Charged and nonpolar groups lie side by side at this site on an RNA-binding protein from Bacillota. Glutamates and lysines sit among aromatic rings and exposed backbone, so a binder must cover the rings while finding partners for the polar groups it takes away from water. The binder here is a nanobody (VHH).

Target sequence: MVGMLAAAKAGHDKDTLYIIIEETDEYVWLTDGKYRPVAKPKKKNKKHIQIWKKENEALKELRQKLEAKESVRDEEIKRTIKLIKSSQVEE

Starting nanobody: QLQLVESGGGLVQAGGSMRLSCAASGTSDYIPNGWHRQAPGKQRELVAKIIDDEPDYDDSVKGRFTISRDNTKNTVYLQMNSLKVEDTAVYYCAARRTGGYYSYYWGQGTQVTVSS

The two are predicted to dock like this:
């Protein structure tokens, strides 16, 4: 699931978009590169997130870097989320 | 300068036990948190990792291997019990950056050989 886009299903951050940067059997660690930077990601149980299957080139590139354990900065994550949000907003 | 000090490893009989250690030395923003292994002719694969006290194991080692951390020594441990010949590989420590940006650093590797 590393490098996938996710939203919280419920709670205080419901519908906030994150990128998964770490994963264990039950949990994921989420970052938006801003309020939850890569240095302080949010831990969530997998049952409390919804995977979004949207793709763009920025997200594919970011996922490849994460899968290869290459360096990734908050700015790359913020930009990727911003581009995805811009492409889905019509109203 | 970051150095990962890996210890343990060597030759052990099948059914035996071995403990690997990996400590970050020097001034470092990296935390050792996992082990990967590479057998001859195979790709490097995850064995175990531990993130915020949450361990995760490859199915092939569940119930036999235990990963743990000593935060005061910035050290990760892999206790390997009930070793099998199939566990023979070079074991690489992985360390995660704690601040600034996402990054990993790799150890030089430790040979583990399990004889029948």
């Amino acid at each position: 699931m590393v490098g996938m886009l996710a939203a919280a299903k419920a709670g205080h951050d419901k519908d906030t978009l994150y990128i998964i940067i770490e994963e264990t059997d039950e949990y994921v660690w989420l970052t938006d590169g801003k309020y939850r930077p890569v240095a302080k990601p949010k831990k969530k149980n997998k049952k409390h997130i919804q995977i979004w299957k949207k793709e763009n080139e920025a997200l594919k590139e970011l996922r490849q870097k994460l899968e290869a354990k290459e360096s990734v900065r908050d700015e790359e994550i913020k930009r990727t989320i911003k581009l995805i949000k811009s492409s889905q907003v019509e109203e | 300068q970051l150095q990962l000090v890996e210890s343990g490893g060597g030759l052990v009989q099948a059914g035996g036990s071995m403990r690997l250690s990996c400590a970050a030395s020097g001034t470092s923003d990296y935390i050792p948190n996992g082990w990967h292994r590479q057998a001859p002719g195979k790709q490097r694969e995850l064995v175990a990792k531990i993130i915020d006290d949450e361990p995760d194991y490859d199915d092939s080692v569940k119930g036999r291997f235990t990963i743990s951390r000593d935060n005061t020594k910035n050290t990760v441990y892999l206790q390997m019990n009930s070793l099998k010949v199939e566990d023979t590989a070079v074991y690489y420590c992985a360390a995660r950056r704690t601040g600034g940006y996402y990054s990993y650093y790799w150890g030089q590797g430790t040979q583990v050989t399990v004889s029948s």

All structures and outcomes are computed rather than measured, with each effect judged by comparing predicted interfaces. Numbering runs sequentially along each chain and follows no antibody scheme.

In the starting model, the nanobody's CDR2 loop lies against the target strands bearing Glu22, Trp29 and Lys43, while CDR3 reaches target Glu22 and the stretch from Leu66 to Arg73. Each candidate makes mutations in the parent sequence, the best nanobody so far, and is compared with it.

## Candidate 1: Asp56Ile + Thr98Phe + Tyr104Arg

In the binder, Asp56 rests on target Thr24, Thr98 grazes target Ala39, and Tyr104 lies against target Glu22 and Lys69, hydrogen-bonding to the glutamate. The result is a large predicted loss, with no reliable pose. Arginine could in principle pair with the glutamate, but it removes a ring and brings positive charge beside the lysine. Its share of the loss cannot be separated from the others.

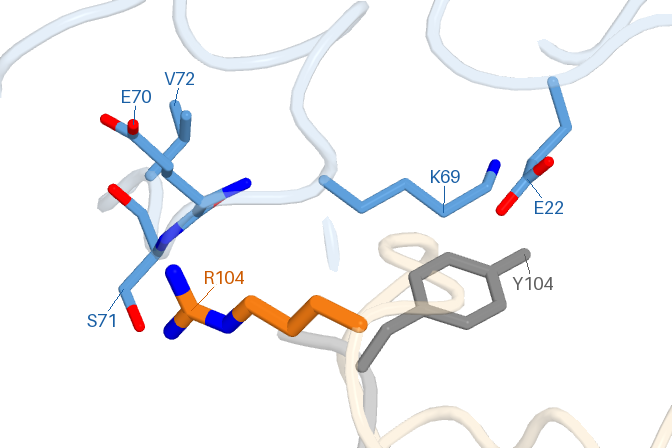
Tyr104Arg laid onto the parent's pose, with the old side chain in gray, the new in orange, and target residues including Glu22 and Lys69 in blue. Only one of the repeated predictions is pictured each time, with dashes for its possible hydrogen bonds; the text counts only contacts that most of the models share.

## Candidate 2: Ile51Phe + Tyr101Ala

Binder Ile51 sits against target Glu22 and Trp29, and binder Tyr101 covers target Ser71 and Arg73. This candidate ranks worse, and its placement is uncertain. Phenylalanine may be too bulky for the first site, or alanine may leave the second uncovered.

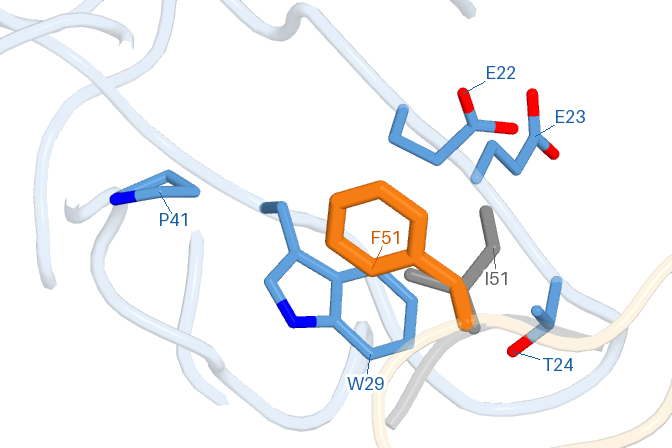
Ile51Phe beside target Glu22, Thr24 and Trp29.

## Candidate 3: Asp52Tyr + Pro55Gln

Binder Asp52 touches target Trp29 and hydrogen-bonds to it, while binder Pro55 only brushes target Thr24. The modelled interface deteriorates, leaving no dependable contacts to inspect. A large ring may fit poorly where a short carboxylate meets the indole, although removing proline could also loosen the loop.

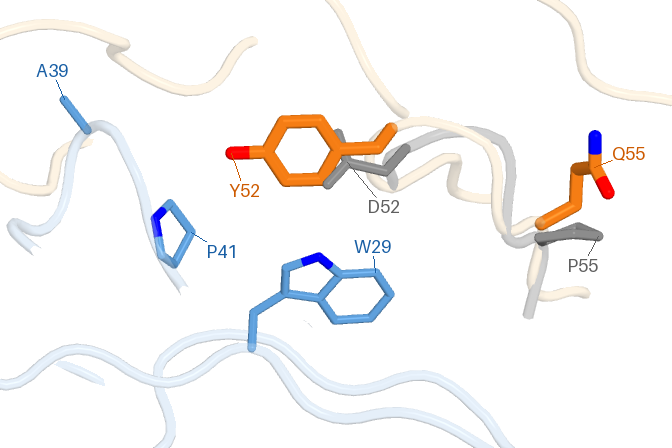
Asp52Tyr + Pro55Gln with target Trp29, Ala39 and Pro41.

## Candidate 4: Lys49Tyr + Ile51Asn + Gly100Tyr

The binder's Lys49 donates a hydrogen bond to the backbone of target Glu23, its Ile51 meets target Glu22 and Trp29, and its Gly100 skims target Val38, Ala39 and Asp74. Together the mutations are predicted to impair binding severely. No convincing pose emerges. Plausible causes include a polar amide replacing the hydrocarbon against the tryptophan, and crowding by either new ring.

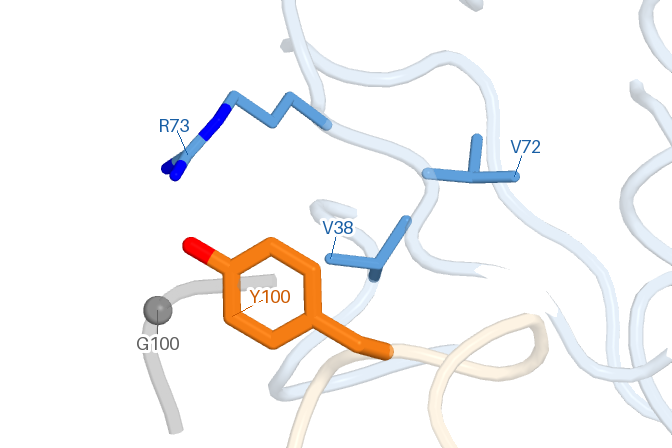
Gly100Tyr laid onto the parent's pose, near target Val38, Val72 and Arg73.

## Candidate 5: Ile51Leu + Glu54Asp + Tyr101Asp

Binder Glu54 forms a salt bridge with target Lys43 and lies along target Tyr27 and Trp29. It changes together with Ile51, which also touches that tryptophan, and Tyr101, which rests on target Ser71 and Arg73. The combination is expected to hurt, and the model cannot place it with confidence. An aspartate near the arginine looks complementary, but charge may not replace a ring's broad contact, and leucine's different branching could also matter.

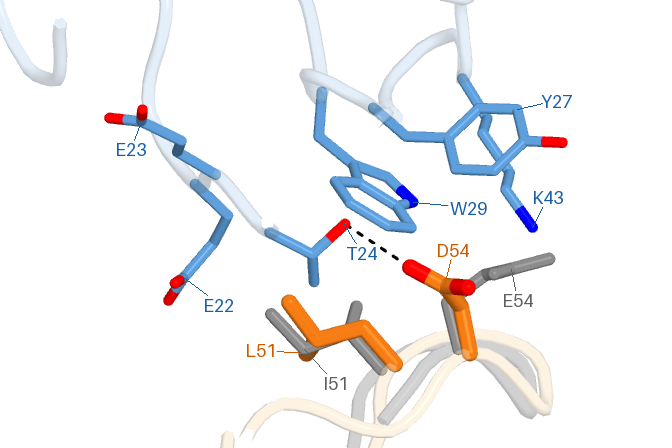
Ile51Leu + Glu54Asp among target Glu22, Tyr27, Trp29 and Lys43.

## Candidate 6: Pro55Arg + Asp56Arg

Both CDR2 residues touch target Thr24, the proline only faintly. The modelled interface improves, and this candidate becomes the parent sequence.

The backbone of binder Arg55 now hydrogen-bonds to that of target Asp25. Binder Arg56 lies over target Thr24 and Asp25 and forms a salt bridge with target Glu23, despite the like charge of target Lys46 nearby. Binder Lys49 also gains a salt bridge with target Glu22. A positive side chain probably suits this acidic stretch better than a negative one, and replacing proline supplies a backbone NH and more freedom to align the chains. Neither mutation is tested alone, so they share the credit.

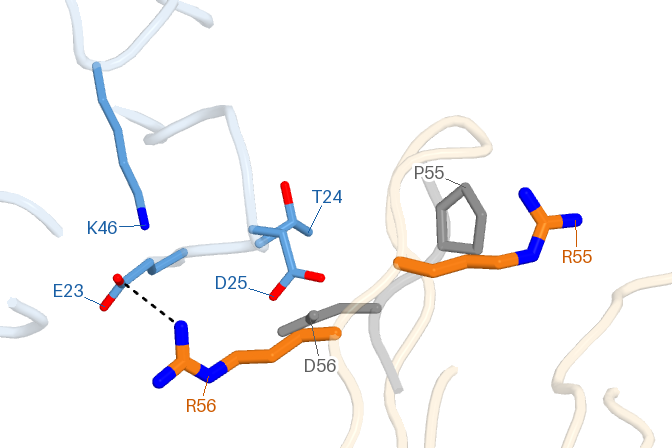
Pro55Arg + Asp56Arg with target Glu23, Thr24, Asp25 and Lys46.

## Candidate 7: Gly100Pro

This CDR3 glycine makes only glancing contact with target Val38, Ala39 and Asp74. With proline in its place, the candidate ranks far worse and has no trustworthy pose. Such light contacts do not explain the loss. Proline restricts the backbone and may disturb the loop in this particular sequence context.

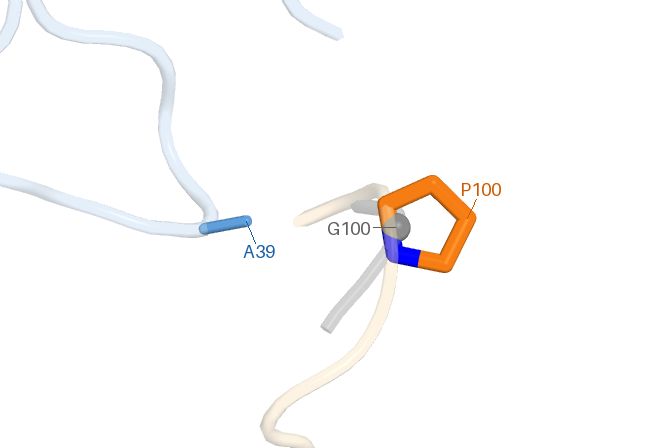
Gly100Pro near target Ala39.

## Candidate 8: Asp52Ser + Arg96Ile + Tyr101His

Binder Asp52 hydrogen-bonds to target Trp29, binder Arg96 pairs with target Glu22, and binder Tyr101 leans on target Ser71 and Arg73. A large predicted loss follows, and the docking becomes uncertain. Isoleucine cannot keep the salt bridge, which makes it a reasonable suspect, though both other side chains also shrink.

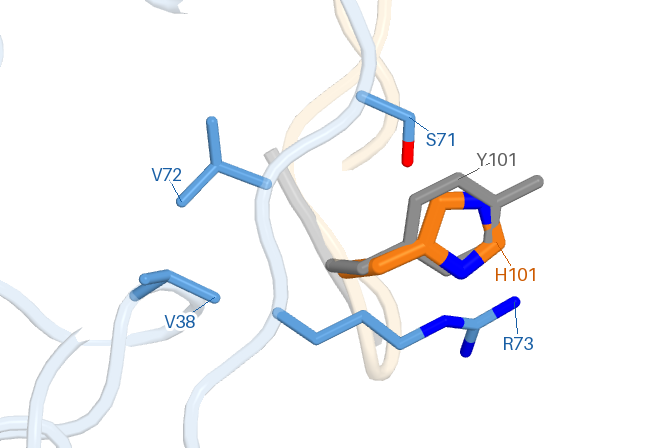
Tyr101His with target Val38, Ser71, Val72 and Arg73.

## Candidate 9: Asp52Trp + Gly99Ala + Gly100Leu

The aspartate is a hydrogen-bond partner of target Trp29, and both glycines lightly touch target Ala39. The modelled interface deteriorates sharply, with no settled pose. Every mutation adds bulk, so crowding or lost CDR3 flexibility may be responsible.

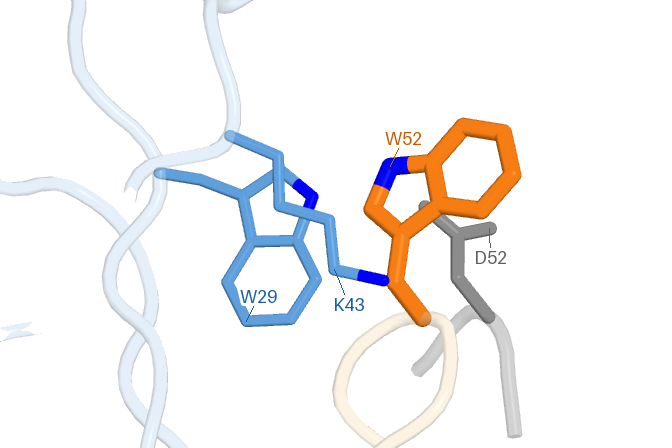
Asp52Trp laid onto the parent's pose, beside target Trp29 and Lys43.

## Candidate 10: Asp52Gln + Glu54Thr

Both binder acids contact target Trp29. Glu54 also touches target Thr24 and Tyr27 and pairs with target Lys43, close to the like charge of target Glu26. The candidate ranks far worse.

The nanobody adopts a different pose. Its Gln52 meets target Thr16, Leu17 and Lys85 and hydrogen-bonds to the leucine's backbone, while its Thr54 touches target Lys85 and Val89. The shift suggests that one or both acids help hold CDR2 at the original site.

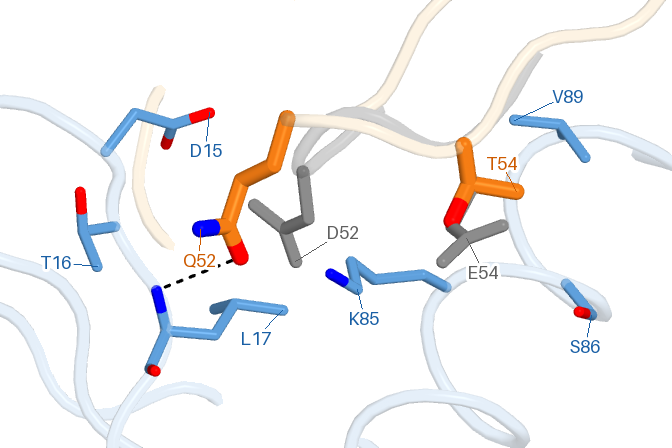
Asp52Gln + Glu54Thr, with the parent laid onto the new pose, near target Thr16, Leu17, Lys85 and Val89.

## Candidate 11: Glu54Arg + Tyr102Phe

Binder Glu54 is the partner of target Lys43. Binder Tyr102 nestles among target Leu66, Lys69, Glu70 and Val72, hydrogen-bonding to the backbones of the leucine and valine. These mutations are predicted to impair binding.

Arg54 keeps much of the packing but faces the lysine with a like charge. Phe102 retains the backbone bond to the valine and, lacking a hydroxyl, loses the bond to the leucine. Binder Arg55 and Arg56 lose their bond and packing with target Asp25, and binder Tyr104 no longer lies against target Glu22. Either charge reversal or the missing hydroxyl could account for the loss.

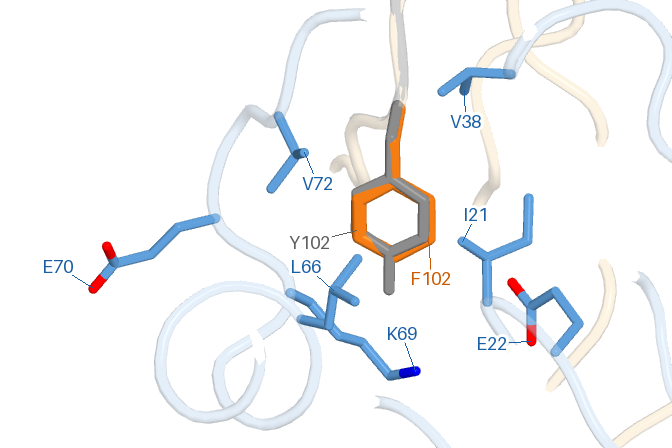
Tyr102Phe among target Leu66, Lys69, Glu70 and Val72.

## Candidate 12: Gly99Pro

Binder Gly99 scarcely reaches target Ala39. Proline here brings a large predicted loss, and no pose can be assigned with confidence. With so little contact at stake, the likelier cause is a CDR3 conformation that glycine can adopt and proline cannot.

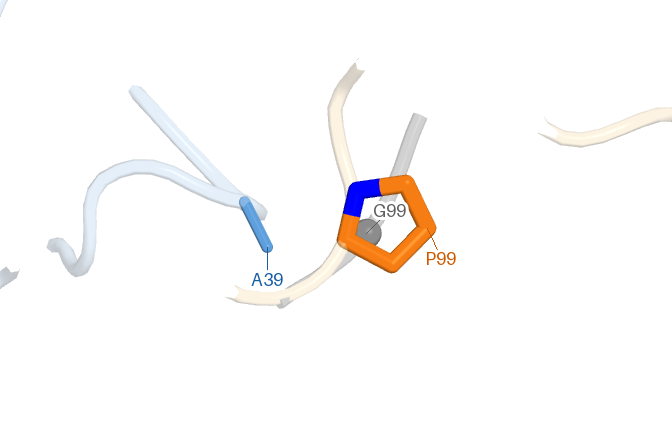
Gly99Pro near target Ala39.

## Candidate 13: Tyr104Asp

The tyrosine ring lies against target Glu22 and Lys69, and its hydroxyl bonds to the glutamate. This single mutation is expected to hurt greatly. The model finds no secure placement, probably because aspartate removes both ring and donor while bringing one acid toward another.

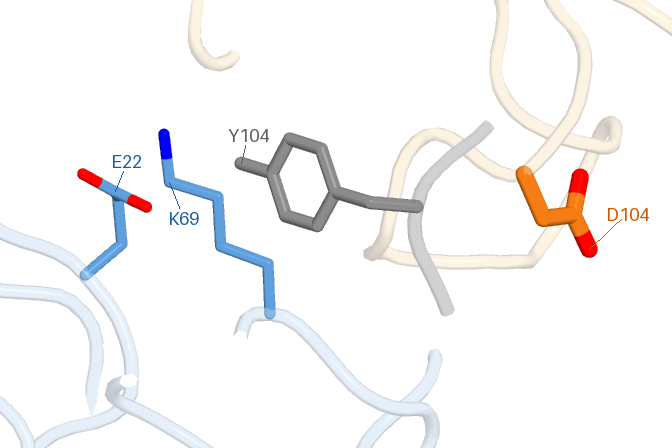
Tyr104Asp with target Glu22 and Lys69.

## Candidate 14: Glu54Arg + Tyr102Glu + Tyr104Ile

Binder Glu54 pairs with target Lys43, and both tyrosines contact target Lys69, with hydrogen bonds that include those to target Leu66 and Glu22. The candidate ranks far worse and lacks a credible pose. Reversing a paired charge while removing both rings probably weakens the CDR2 and CDR3 contacts at once.

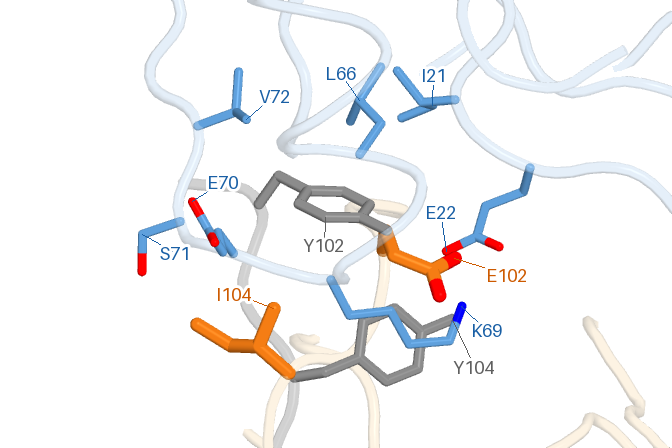
Tyr102Glu + Tyr104Ile laid onto the parent's pose, near target Glu22, Leu66, Lys69 and Val72.

## Candidate 15: Tyr104Trp

Binder Tyr104 offers target Glu22 a hydrogen bond and packs against both it and target Lys69. With tryptophan, the modelled interface deteriorates.

The indole still touches both residues, but the hydrogen bond is gone. In CDR2, Glu54 loses its packing against target Lys43, and Arg55 and Arg56 their bond and packing with target Asp25. The loss is milder than with aspartate, which suggests that a ring does part of the job and a well-placed hydroxyl adds to it.

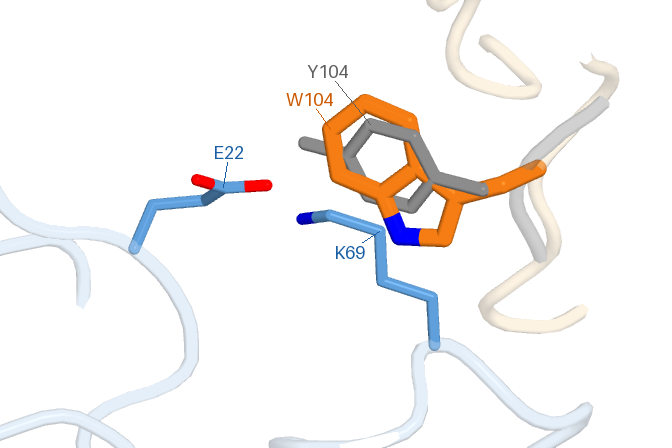
Tyr104Trp with target Glu22 and Lys69.

## Candidate 16: Lys49Asn + Glu54Asp + Gly100Pro

Binder Lys49 pairs with target Glu22 and bonds to the backbone of target Glu23. Binder Glu54 spans target Thr24, Tyr27, Trp29 and Lys43, and binder Gly100 brushes target Val38, Ala39 and Asp74. The outcome is a predicted gain, and all three mutations pass into the parent sequence.

Asn49 keeps the backbone hydrogen bond but gives up the salt bridge. Asp54 still pairs with the lysine and touches the threonine and tyrosine, while Pro100 makes the same faint contacts as glycine. Binder residues 52 and 54 no longer pack against target Trp29, and binder Arg56 is no longer close to target Lys46.

Relief of that repulsion may help, but the contacts do not fully explain the gain. Gly100Pro alone ranks far worse in candidate 7, and Glu54Asp is part of the loss in candidate 5. The effect of proline, at least, appears to depend on the accompanying mutations, perhaps through a small change in how the loops are seated.

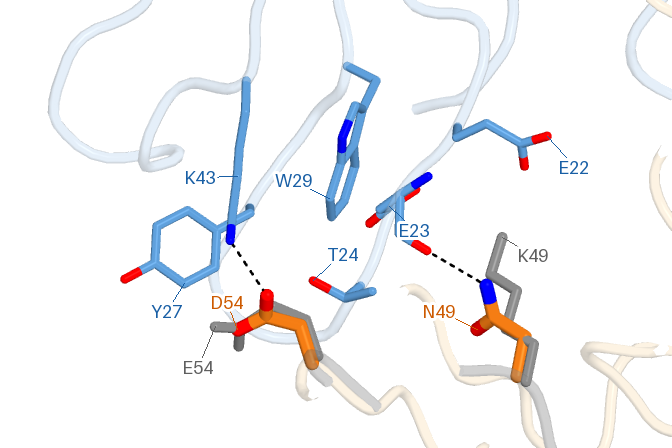
Lys49Asn + Glu54Asp with target Glu22, Glu23, Tyr27 and Lys43.

## Candidate 17: Pro32Ala

Pro32, in CDR1, has no persistent contact with the target. The alanine variant ranks worse. Ala32 likewise makes none, and binder Arg96 even gains packing against target Glu22, so the contacts leave the loss unexplained. Proline may help maintain the shape of the binding loops.

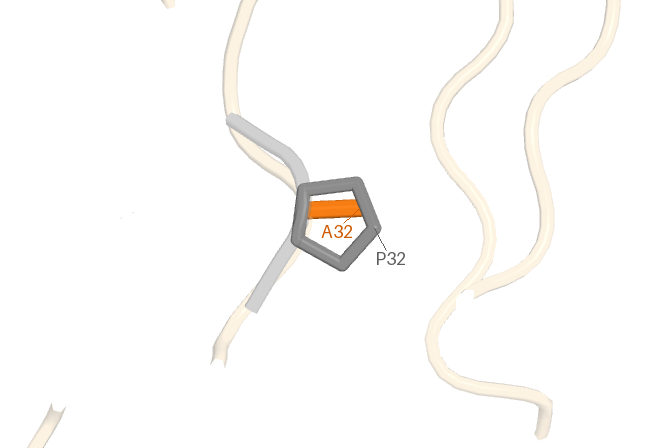
Pro32Ala, with no target residue close enough to be drawn.

## Candidate 18: Arg97Tyr

Arg97, in CDR3, has no lasting partner on the target. The mutation is predicted to improve binding and is kept. Tyr97 has no steady partner either, so the benefit is presumably indirect, perhaps through support of the loop or removal of a positive charge.

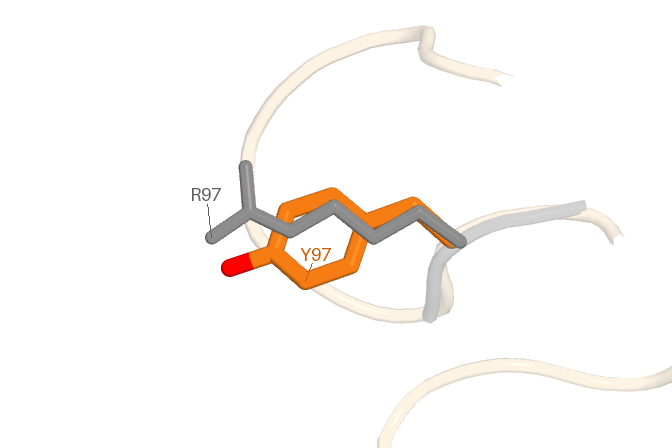
Arg97Tyr, with no target residue close enough to be drawn.

## What the predictions favor

Candidate 18 is the best design overall. It carries Lys49Asn + Glu54Asp + Pro55Arg + Asp56Arg + Arg97Tyr + Gly100Pro, ranks far better than the starting nanobody, and has a confidently predicted interface.

Final nanobody: QLQLVESGGGLVQAGGSMRLSCAASGTSDYIPNGWHRQAPGKQRELVANIIDDDRRYDDSVKGRFTISRDNTKNTVYLQMNSLKVEDTAVYYCAARYTGPYYSYYWGQGTQVTVSS

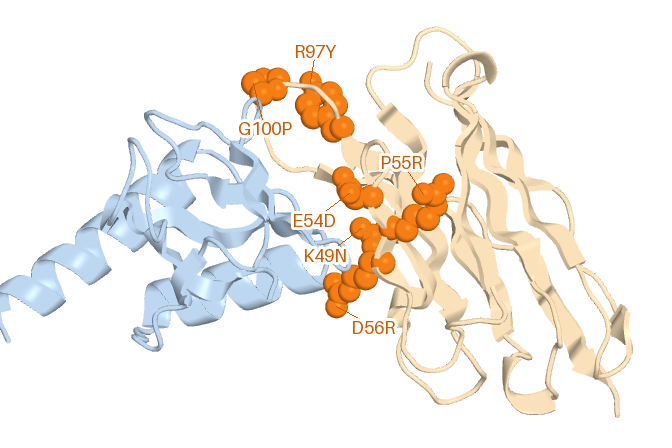
The final complex, with the target in pale blue, the binder in pale orange, and side chains that differ from the start as orange spheres.

Along the target strands, the predictions favor matching each charge locally. Binder Arg96 and Arg56 pair with target Glu22 and Glu23 respectively, while an acid at binder position 54 meets target Lys43. Binder Asn49 and the main chain of residue 55 bond to the target backbone, and binder Ile51 provides nonpolar contact with target Trp29.

In CDR3, they favor tyrosines at 102 and 104, each offering both a ring and a hydrogen bond. The evidence is strongest at 104, where single mutations isolate the effect. Binder Tyr101 covers target Arg73, and framework residues His36 and Trp106 add packing around target Lys69.

The predictions argue against removing these tyrosines, placing a positive charge at binder position 54, introducing proline at 99 or replacing it with alanine at 32. Every candidate that replaces binder Asp52 also ranks worse, although that change is never isolated and the residue has no steady contact in the final model. Positions with little or no contact still deserve attention: tyrosine is favored over arginine at 97, and proline at 100 is part of a predicted gain only alongside Asn49 and Asp54.